# Nanobody variants against a DUF1330 domain-containing protein

The target is a DUF1330 domain-containing protein from Gammaproteobacteria, possibly represented here by a single domain. Its site consists mostly of loops, bordered by strand and helix residues.

Target sequence: MEHQQPAYFIFDTQIIDIERLQPYLSQVKETYEAFGGKMLVQGGALEVFEGQAPQGNIVILQFDSMQAAQGWYASDAYQAIVRYRHSCSQANGWLVQGLTAISA

Starting nanobody (VHH): EVQLVESGGGVVQPGRSLRLSCAASGFTISHHGMHWVRQAPGKGLEWIGNINVFGGLMYNPSLKSLVTISRDDSTNTLYLQMNSLRAEDTAIYYCARAIGRDLKGAYWGKGTLVTVSS

Predicted complex (target, then binder):
């Protein structure tokens, strides 16, 4: 029976300089995969059904738990590269707990 | 130098289609968020939609059934396809390079006039 709740990092990202962001983009996958993270959405087509559109593009990363997600964000590996993202983009980021997976 | 030049505007009959072009120079179009915006006579700016650096599209929900945005990286050109044009679509159409939908700090083209008239 699985009762661990997944967690999602969600970003609304405005990229200022994609060329200077490349060191981040080329390295970030290894950092979140080390914590079991998966990229679910990266700038996919977006349809506004209600309210206001996001300012930028949407990024969603899934983790097996809030602890895994928090561990990734605080990790030395991620922190070594996050300053590229902070200098080359603007973002709002949220960590949200998901619902428990239900066993059959 | 960043430049954006729109073309393809003109007078068109209601119900017809029109494709606008935006030729970009001084930067690589696929490396930036690119937007279409219009301004009807006596009105404010109306955001039409964008294509982001990952190729994702987003549209103003009131216009999404009428327009299609695309880009050709080999010619460094942004396109706006408009269908079933109506008199209220008469406007100056601009392309813009911006990091977000609010268009702060955007680089603007000169605009191209579309007049929908019988």
């Amino acid at each position: 029976m699985e009762h661990q709740q997944p967690a999602y990092f969600i970003f609304d990202t405005q990229i200022i300089d994609i060329e200077r962001l490349q060191p981040y983009l080329s390295q970030v996958k290894e950092t979140y995969e080390a914590f079991g993270g998966k990229m679910l959405v990266q700038g996919g087509a977006l349809e506004v059904f209600e309210g206001q559109a996001p300012q930028g593009n949407i990024v969603i990363l899934q983790f097996d738990s809030m602890q895994a997600a928090q561990g990734w964000y605080a990790s030395d590996a991620y922190q070594a590269i996050v300053r590229y993202r902070h200098s080359c983009s603007q973002a709002n980021g949220w960590l949200v707990q998901g619902l428990t997976a239900i066993s059959a | 130098e960043v430049q954006l030049v729109e073309s393809g505007g003109g007078v068109v009959q209601p119900g017809r289609s029109l494709r606008l072009s935006c030729a970009a120079s001084g930067f690589t179009i696929s490396h930036h968020g690119m937007h279409w915006v219009r301004q009807a006579p006596g009105k404010g700016l109306e955001w039409i939609g964008n294509i982001n650096v990952f190729g994702g599209l987003m549209y103003n929900p009131s216009l999404k059934s009428l327009v299609t945005i695309s880009r050709d990286d080999s010619t460094n050109t942004l396109y706006l396809q408009m269908n079933s044009l109506r008199a209220e679509d008469t406007a100056i159409y601009y392309c813009a390079r911006a990091i977000g939908r609010d268009l702060k700090g955007a680089y603007w083209g000169k605009g191209t006039l579309v007049t929908v008239s019988s």

Every structure and binding outcome here is computed, and none is measured. Numbering is sequential along each chain rather than by an antibody scheme. Each design makes replacements in the incumbent, the best nanobody so far.

## 1. Leu57Trp

Leu57Trp in CDR2 is predicted to be advantageous. Both residues form a backbone hydrogen bond with target Leu46, but the broad indole also rests against target Ala45, which probably explains the gain. This design becomes the incumbent.

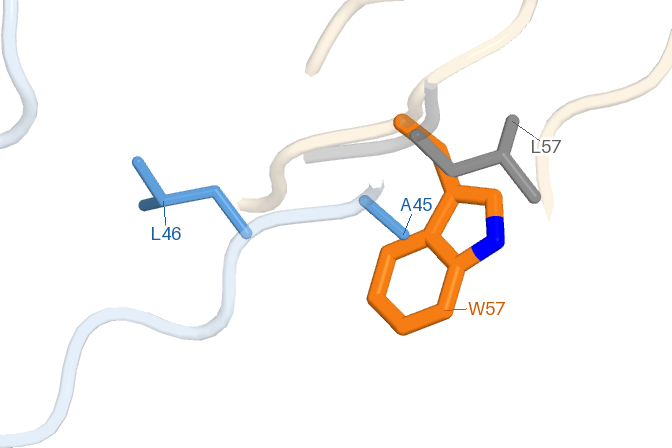
Leu57Trp, with the old side chain gray, the new one orange, and target Ala45 and Leu46 blue. Only one of the repeated predictions is pictured each time, with dashes for its possible hydrogen bonds; some don't hold up in repeat predictions, and the text doesn't count them.

## 2. Phe54Ile

For Phe54Ile in CDR2, the predicted effect is strongly negative. Phenylalanine lies against target Ile15, Gln42, Gly43 and Asn57, whereas the variant cannot be placed reliably. A shorter, branched side chain may fill this space poorly. The incumbent stands.

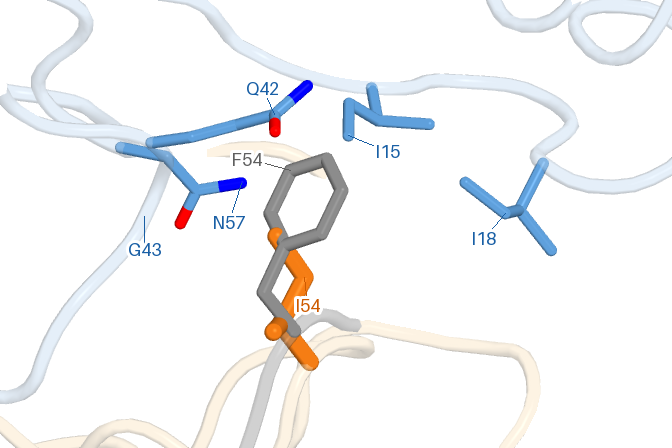
Phe54Ile beside target Ile15, Gln42, Gly43 and Asn57.

## 3. Tyr59Trp and Asp102Leu

Tyr59Trp in CDR2 with Asp102Leu in CDR3 is predicted to be damaging and is not kept. Position 59 is peripheral with either ring. Asp102 contacts target Gln55 and hydrogen-bonds to it through its own backbone, while leucine only grazes it. Binder Ile99 also loses target Ile15. These losses may outweigh a new hydrogen bond from binder Lys104 to target Gln90.

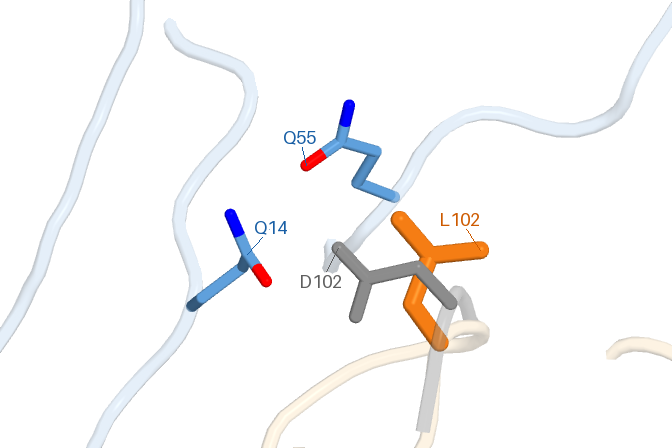
Asp102Leu near target Gln14 and Gln55.

## 4. His31Tyr, Ile99Tyr and Arg101Ile

Combining His31Tyr in CDR1 with Ile99Tyr and Arg101Ile in CDR3 has a positive predicted effect. Tyr31 stays against target Ile18 and Glu19 without histidine's hydrogen bond to the latter. Tyr99 keeps target Gln14 and Ile16 but loses Ile15. Ile101 gives up arginine's hydrogen bonds to target Gln52, Ala53 and Pro54, yet retains contact with Ala53 and Gln55 and the backbone bond to Gln55.

Binder Met58 gains contact with target Val48, so nonpolar packing may offset the lost bonds, although no single replacement can be credited. All three enter the incumbent.

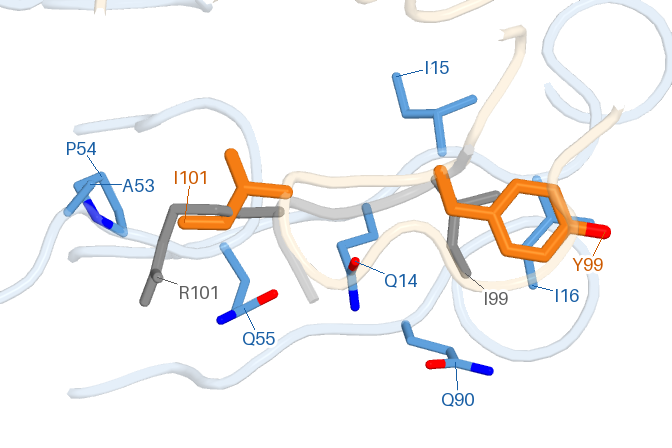
Arg101Ile and Ile99Tyr with target Gln14, Ile16, Ala53 and Gln55.

## 5. Gly56Ile

Gly56Ile in CDR2 is predicted to be severely damaging. Glycine pairs its backbone with target Gly43, and isoleucine leaves no dependable complex. A side chain probably crowds this close approach or strains the binder loop. Glycine stays.

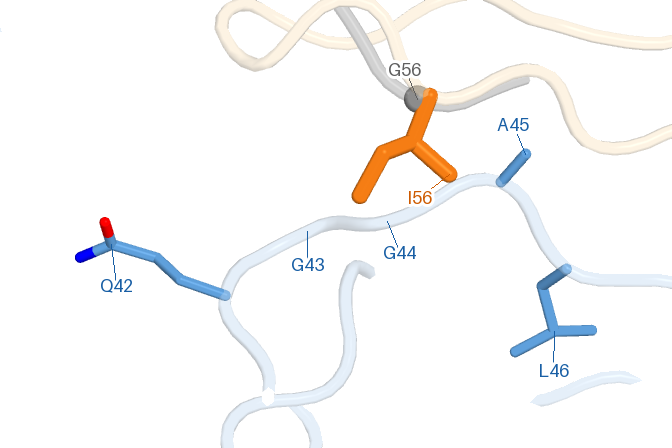
Gly56Ile laid onto the incumbent's pose, beside target Gln42 through Leu46.

## 6. Met58Tyr and Tyr59Val

The CDR2 pair Met58Tyr and Tyr59Val has a strongly negative predicted effect and is dropped. Flexible Met58 fits a nonpolar patch of target Leu46, Val48, Ala53 and Pro54, while Tyr59 merely brushes Leu46. The variant's placement is uncertain. A rigid ring may suit the patch poorly, though valine could also disturb the binder.

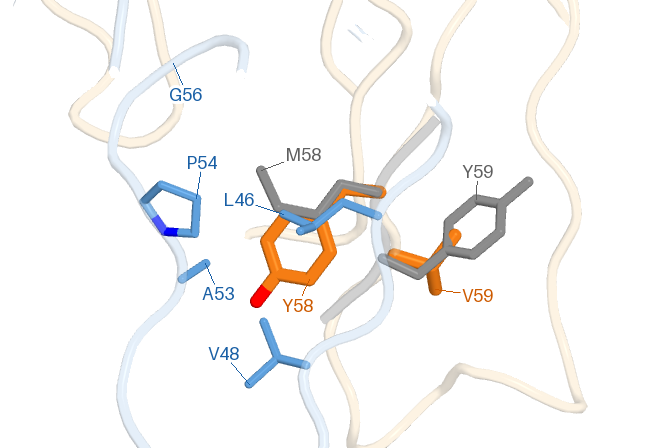
Met58Tyr and Tyr59Val near target Leu46, Val48, Ala53 and Pro54.

## 7. Gly56Tyr, Met58Glu and Gly100Asn

Together, Gly56Tyr, Met58Glu and Gly100Asn are predicted to be highly damaging, and the incumbent remains. No reliable arrangement emerges. Bulk beside target Gly43 and charge on the nonpolar patch are both plausible causes. The share of CDR3 position 100, where glycine skims target Gln14 and Gln55, cannot be separated.

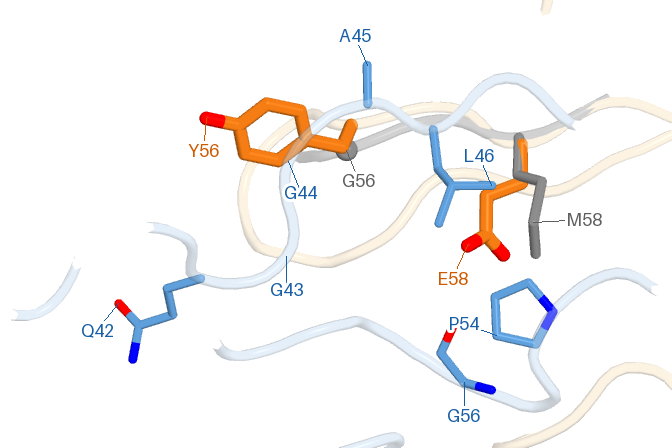
Met58Glu and Gly56Tyr superimposed on the incumbent's pose, with target Gly43, Leu46 and Pro54.

## 8. Phe54Trp, Gly56Leu and Met58Phe

The predicted effect of Phe54Trp, Gly56Leu and Met58Phe is strongly negative, so none carries forward. The design enlarges the CDR2 residues facing target Ile15, Gly43 and Leu46, respectively, and yields no trustworthy complex. Losing glycine may suffice, as in design 5, so neither aromatic replacement can be judged individually.

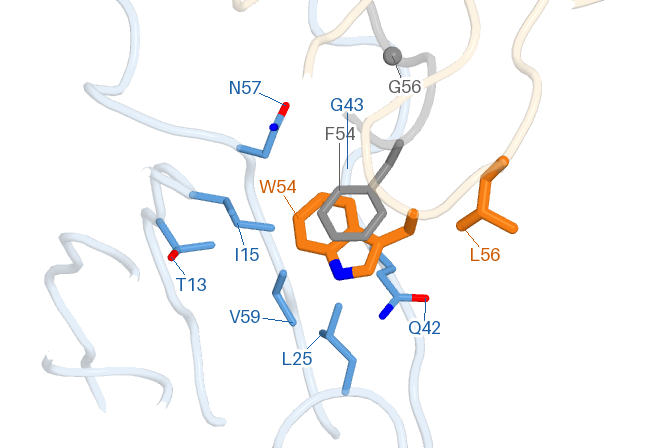
Phe54Trp and Gly56Leu among target Ile15, Leu25, Gln42, Gly43 and Asn57.

## 9. Phe54Leu

Phe54Leu is predicted to be very damaging and is set aside. Leucine still reaches target Ile15, Gln42, Gly43 and Asn57, and binder Val53 gains contact with Ile15. The contacts therefore do not explain the drop. Taken with design 2, it suggests a preference for a broad aromatic face.

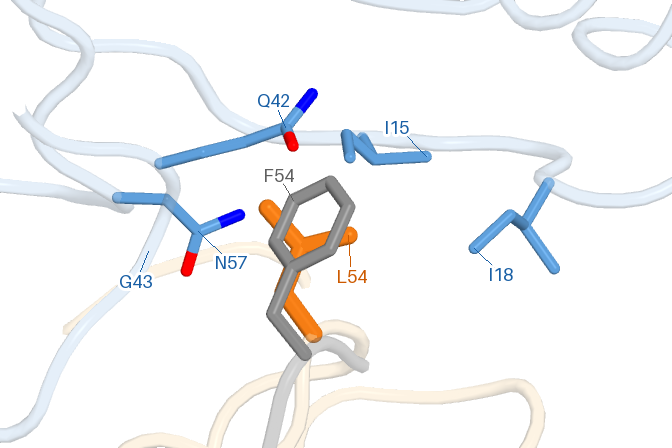
Phe54Leu with target Ile15, Gln42, Gly43 and Asn57.

## 10. Tyr31Phe, Ile101Leu and Asp102Gly

With Tyr31Phe, Ile101Leu and Asp102Gly, the predicted effect is negative. Phe31 preserves contact with target Ile18 and Glu19. Leu101 holds target Gln55 but loses Ala53, and Gly102 hardly reaches Gln55, giving up the hydrogen bond. Binder Met58 also loses target Pro54. A looser fit along this target loop may be responsible, and the incumbent is unchanged.

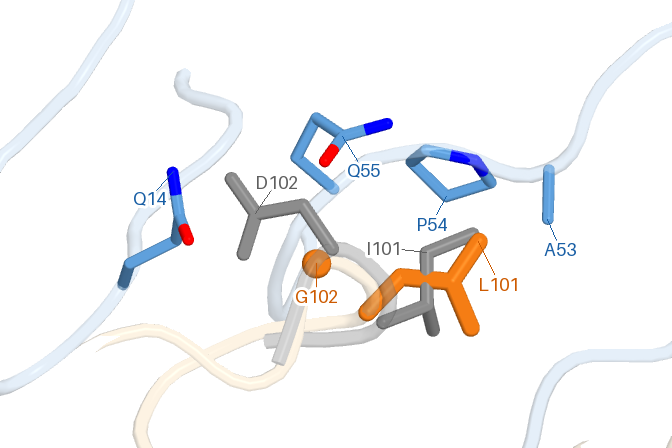
Ile101Leu and Asp102Gly beside target Ala53, Pro54 and Gln55.

## 11. Ile101His

Ile101His is predicted to be damaging. Histidine retains isoleucine's interactions with target Ala53 and Gln55 and adds a hydrogen bond to the Pro54 backbone, so contacts alone do not account for the result. Stripping water from the polar ring may cost more than the bond returns. Isoleucine stays.

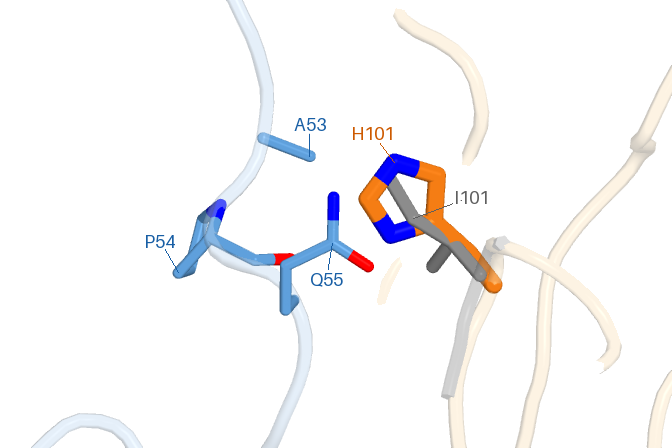
Ile101His against target Ala53, Pro54 and Gln55.

## 12. Gly100Leu

Gly100Leu has a strongly negative predicted effect and is rejected. Leucine settles against target Gln14, which glycine only brushes, and binder Asn52 gains a hydrogen bond to target Asn57. However, binder Ile101 loses both packing and backbone pairing with target Gln55, and binder Met58 loses target Pro54. The added bulk appears to displace CDR3.

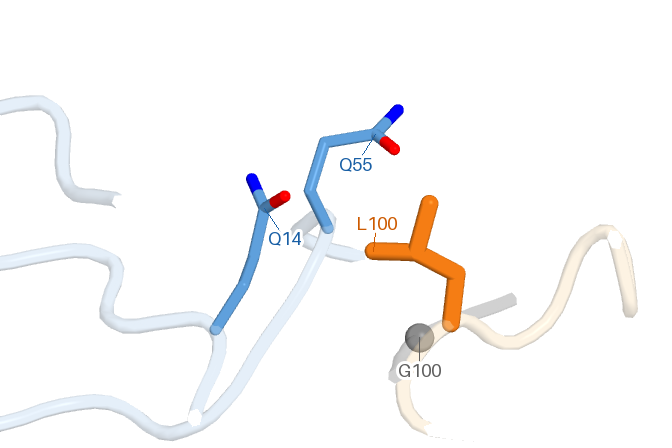
Gly100Leu near target Gln14 and Gln55.

## 13. Asp102Arg

The charge reversal Asp102Arg is predicted to be damaging. Arginine still touches target Gln55, but its backbone no longer hydrogen-bonds to it. As in design 3, a bond from binder Lys104 to target Gln90 apparently fails to compensate. Aspartate, which may help position the loop, is retained.

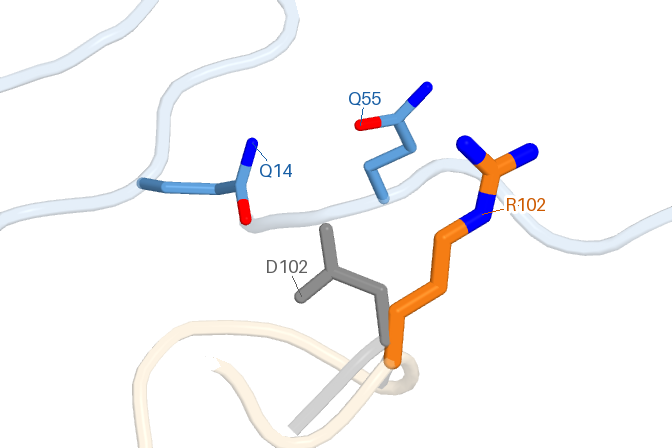
Asp102Arg with target Gln14 and Gln55.

## 14. Tyr99Pro

For Tyr99Pro, the predicted effect is positive. Both residues lie against target Gln14 and Ile16, so the contacts offer no explanation. Proline restricts the backbone and may hold CDR3 in a suitable shape. This design becomes the incumbent.

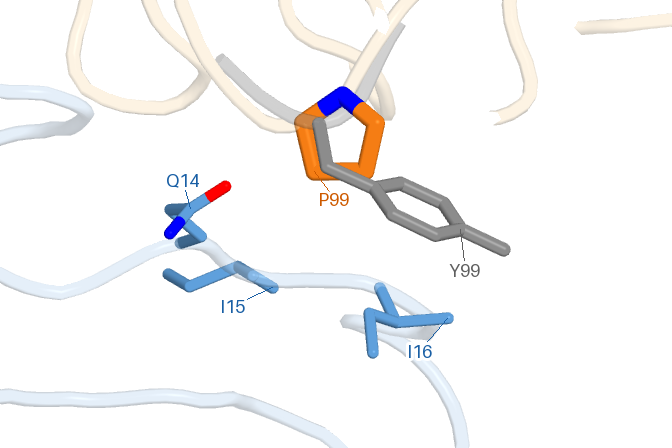
Tyr99Pro beside target Gln14, Ile15 and Ile16.

## 15. Val53Leu and Phe54Leu

Val53Leu with Phe54Leu is predicted to be severely damaging and is discarded. In the incumbent, CDR2 Val53 touches target Ile18 next to the binder's Phe54; the variant has no dependable placement. Phe54Leu is already costly alone, leaving the contribution of Val53Leu unclear.

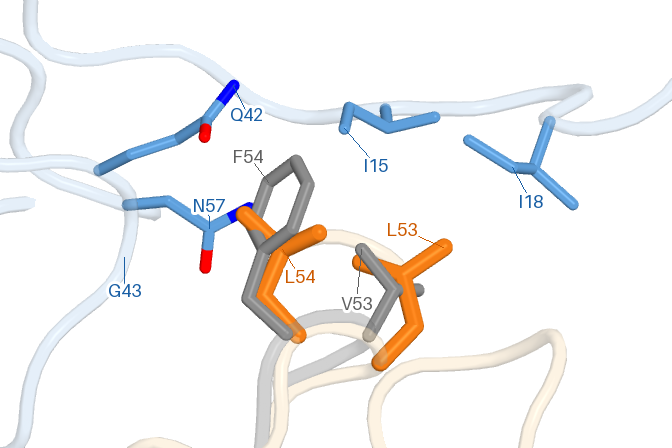
Phe54Leu and Val53Leu near target Ile15, Ile18, Gln42 and Asn57.

## 16. Tyr31Phe, Met58Glu and Ile101Glu

Tyr31Phe, Met58Glu and Ile101Glu give a strongly negative predicted effect, and the incumbent holds. The complex cannot be modelled with confidence. Position 31 loses only a hydroxyl, whereas the glutamates replace nonpolar residues facing target Leu46, Val48 and Ala53 through Gln55. The cost of burying charge is the likelier cause.

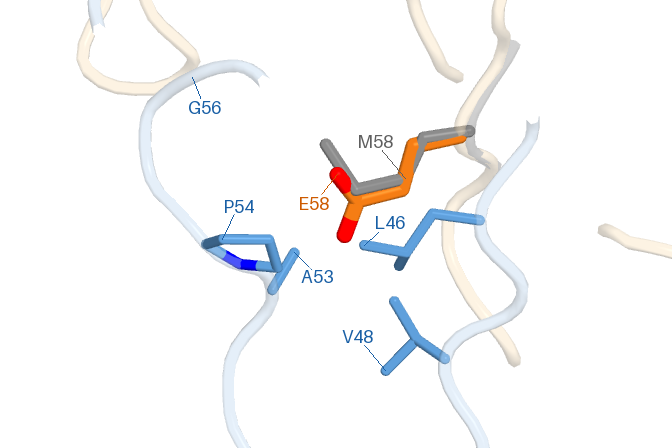
Met58Glu laid onto the incumbent's pose, with target Leu46, Val48, Ala53 and Pro54.

## 17. Trp57Tyr

Trp57Tyr is predicted to be damaging. The backbone bond with target Leu46 survives and binder Val53 gains target Ile15, but contact with target Ala45 disappears. Like leucine, tyrosine seems unable to cover that residue. Tryptophan remains.

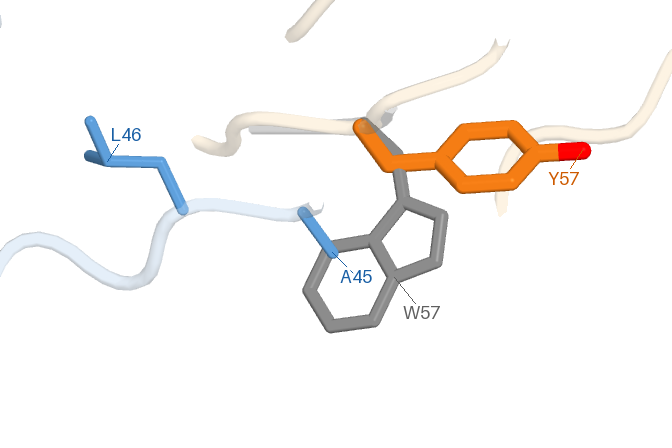
Trp57Tyr beside target Ala45 and Leu46.

## 18. Gly56Met and Trp57Asn

The predicted effect of Gly56Met with Trp57Asn is strongly negative, and neither is kept. The original residues pair with the backbones of target Gly43 and Leu46, while the variant finds no reliable position. Crowding at position 56 and removal of the indole from target Ala45 may both contribute.

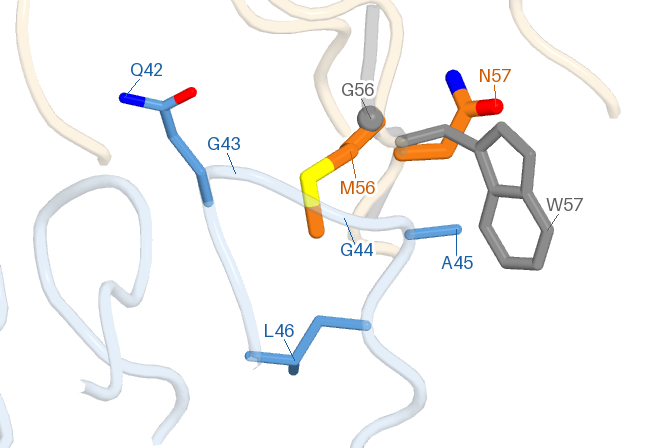
Gly56Met and Trp57Asn superimposed on the incumbent's pose, along target Gln42 through Leu46.

## 19. Tyr31His and Phe54Trp

Tyr31His and Phe54Trp together are predicted to be advantageous, and both are kept. Trp54 preserves phenylalanine's contacts, extends to target Ile18 and Leu25, and hydrogen-bonds to target Asn57. The restored His31 stays against target Ile18 and Glu19 and adds a backbone bond with Ile18. Neighbouring binder His32 now bonds to the backbone of target Ile16 and touches Asp17. Fuller packing and a closer CDR1 probably help, but neither replacement is tested alone.

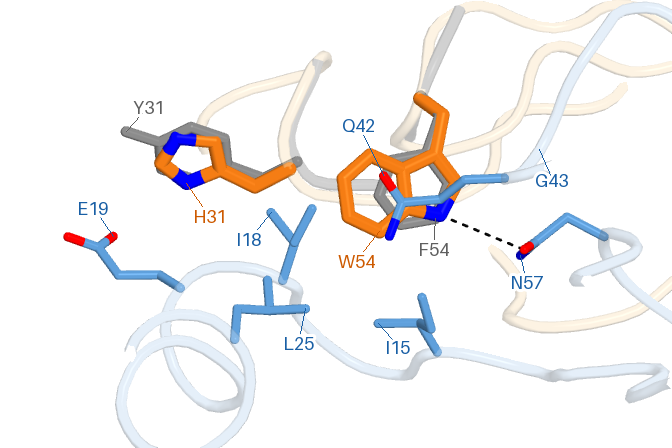
Phe54Trp and Tyr31His with target Ile15, Ile18, Glu19, Leu25 and Asn57.

## Overall result

Design 19 is the best of the series and is predicted to be far better than the start. It carries Phe54Trp, Leu57Trp, Ile99Pro and Arg101Ile, and its interface is modelled with confidence.

Final sequence: EVQLVESGGGVVQPGRSLRLSCAASGFTISHHGMHWVRQAPGKGLEWIGNINVWGGWMYNPSLKSLVTISRDDSTNTLYLQMNSLRAEDTAIYYCARAPGIDLKGAYWGKGTLVTVSS

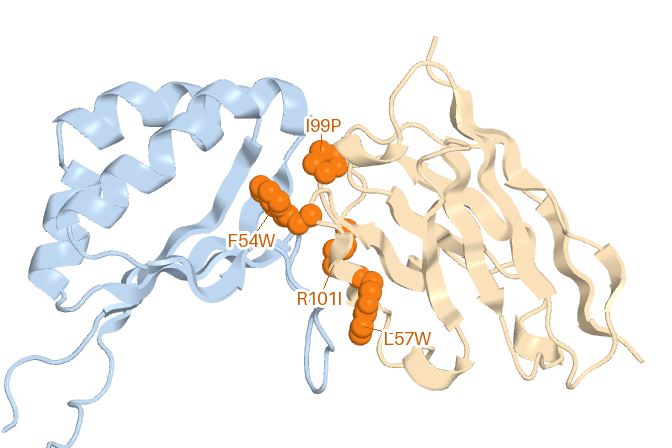
The final complex, with the target pale blue, the binder pale orange and side chains that differ from the start as orange spheres.

## What the target wants from a binder

The predictions favor an interface built around CDR2. Binder position 54 needs a large aromatic near target Ile15, with tryptophan ranking best in the company of His31. Gly56 and Trp57 pair with the target backbone, the indole also covers target Ala45, and Met58 supplies a flexible nonpolar chain for the patch around target Leu46.

In CDR3, the predictions favor Pro99, Gly100, Ile101 and Asp102, a combination that preserves hydrogen bonding to target Gln55. CDR1 histidines line target Ile16 through Glu19. Framework Pro61 touches target Val48 and framework Lys64 forms a salt bridge with target Glu47, though neither is varied.

The clearest things to avoid are aliphatic residues at position 54 and bulk at 56 or 100. Charge or rings at 58 also appear unfavorable, although they occur only alongside other replacements. An extra hydrogen bond or contact is not enough on its own, especially when existing backbone pairing is lost.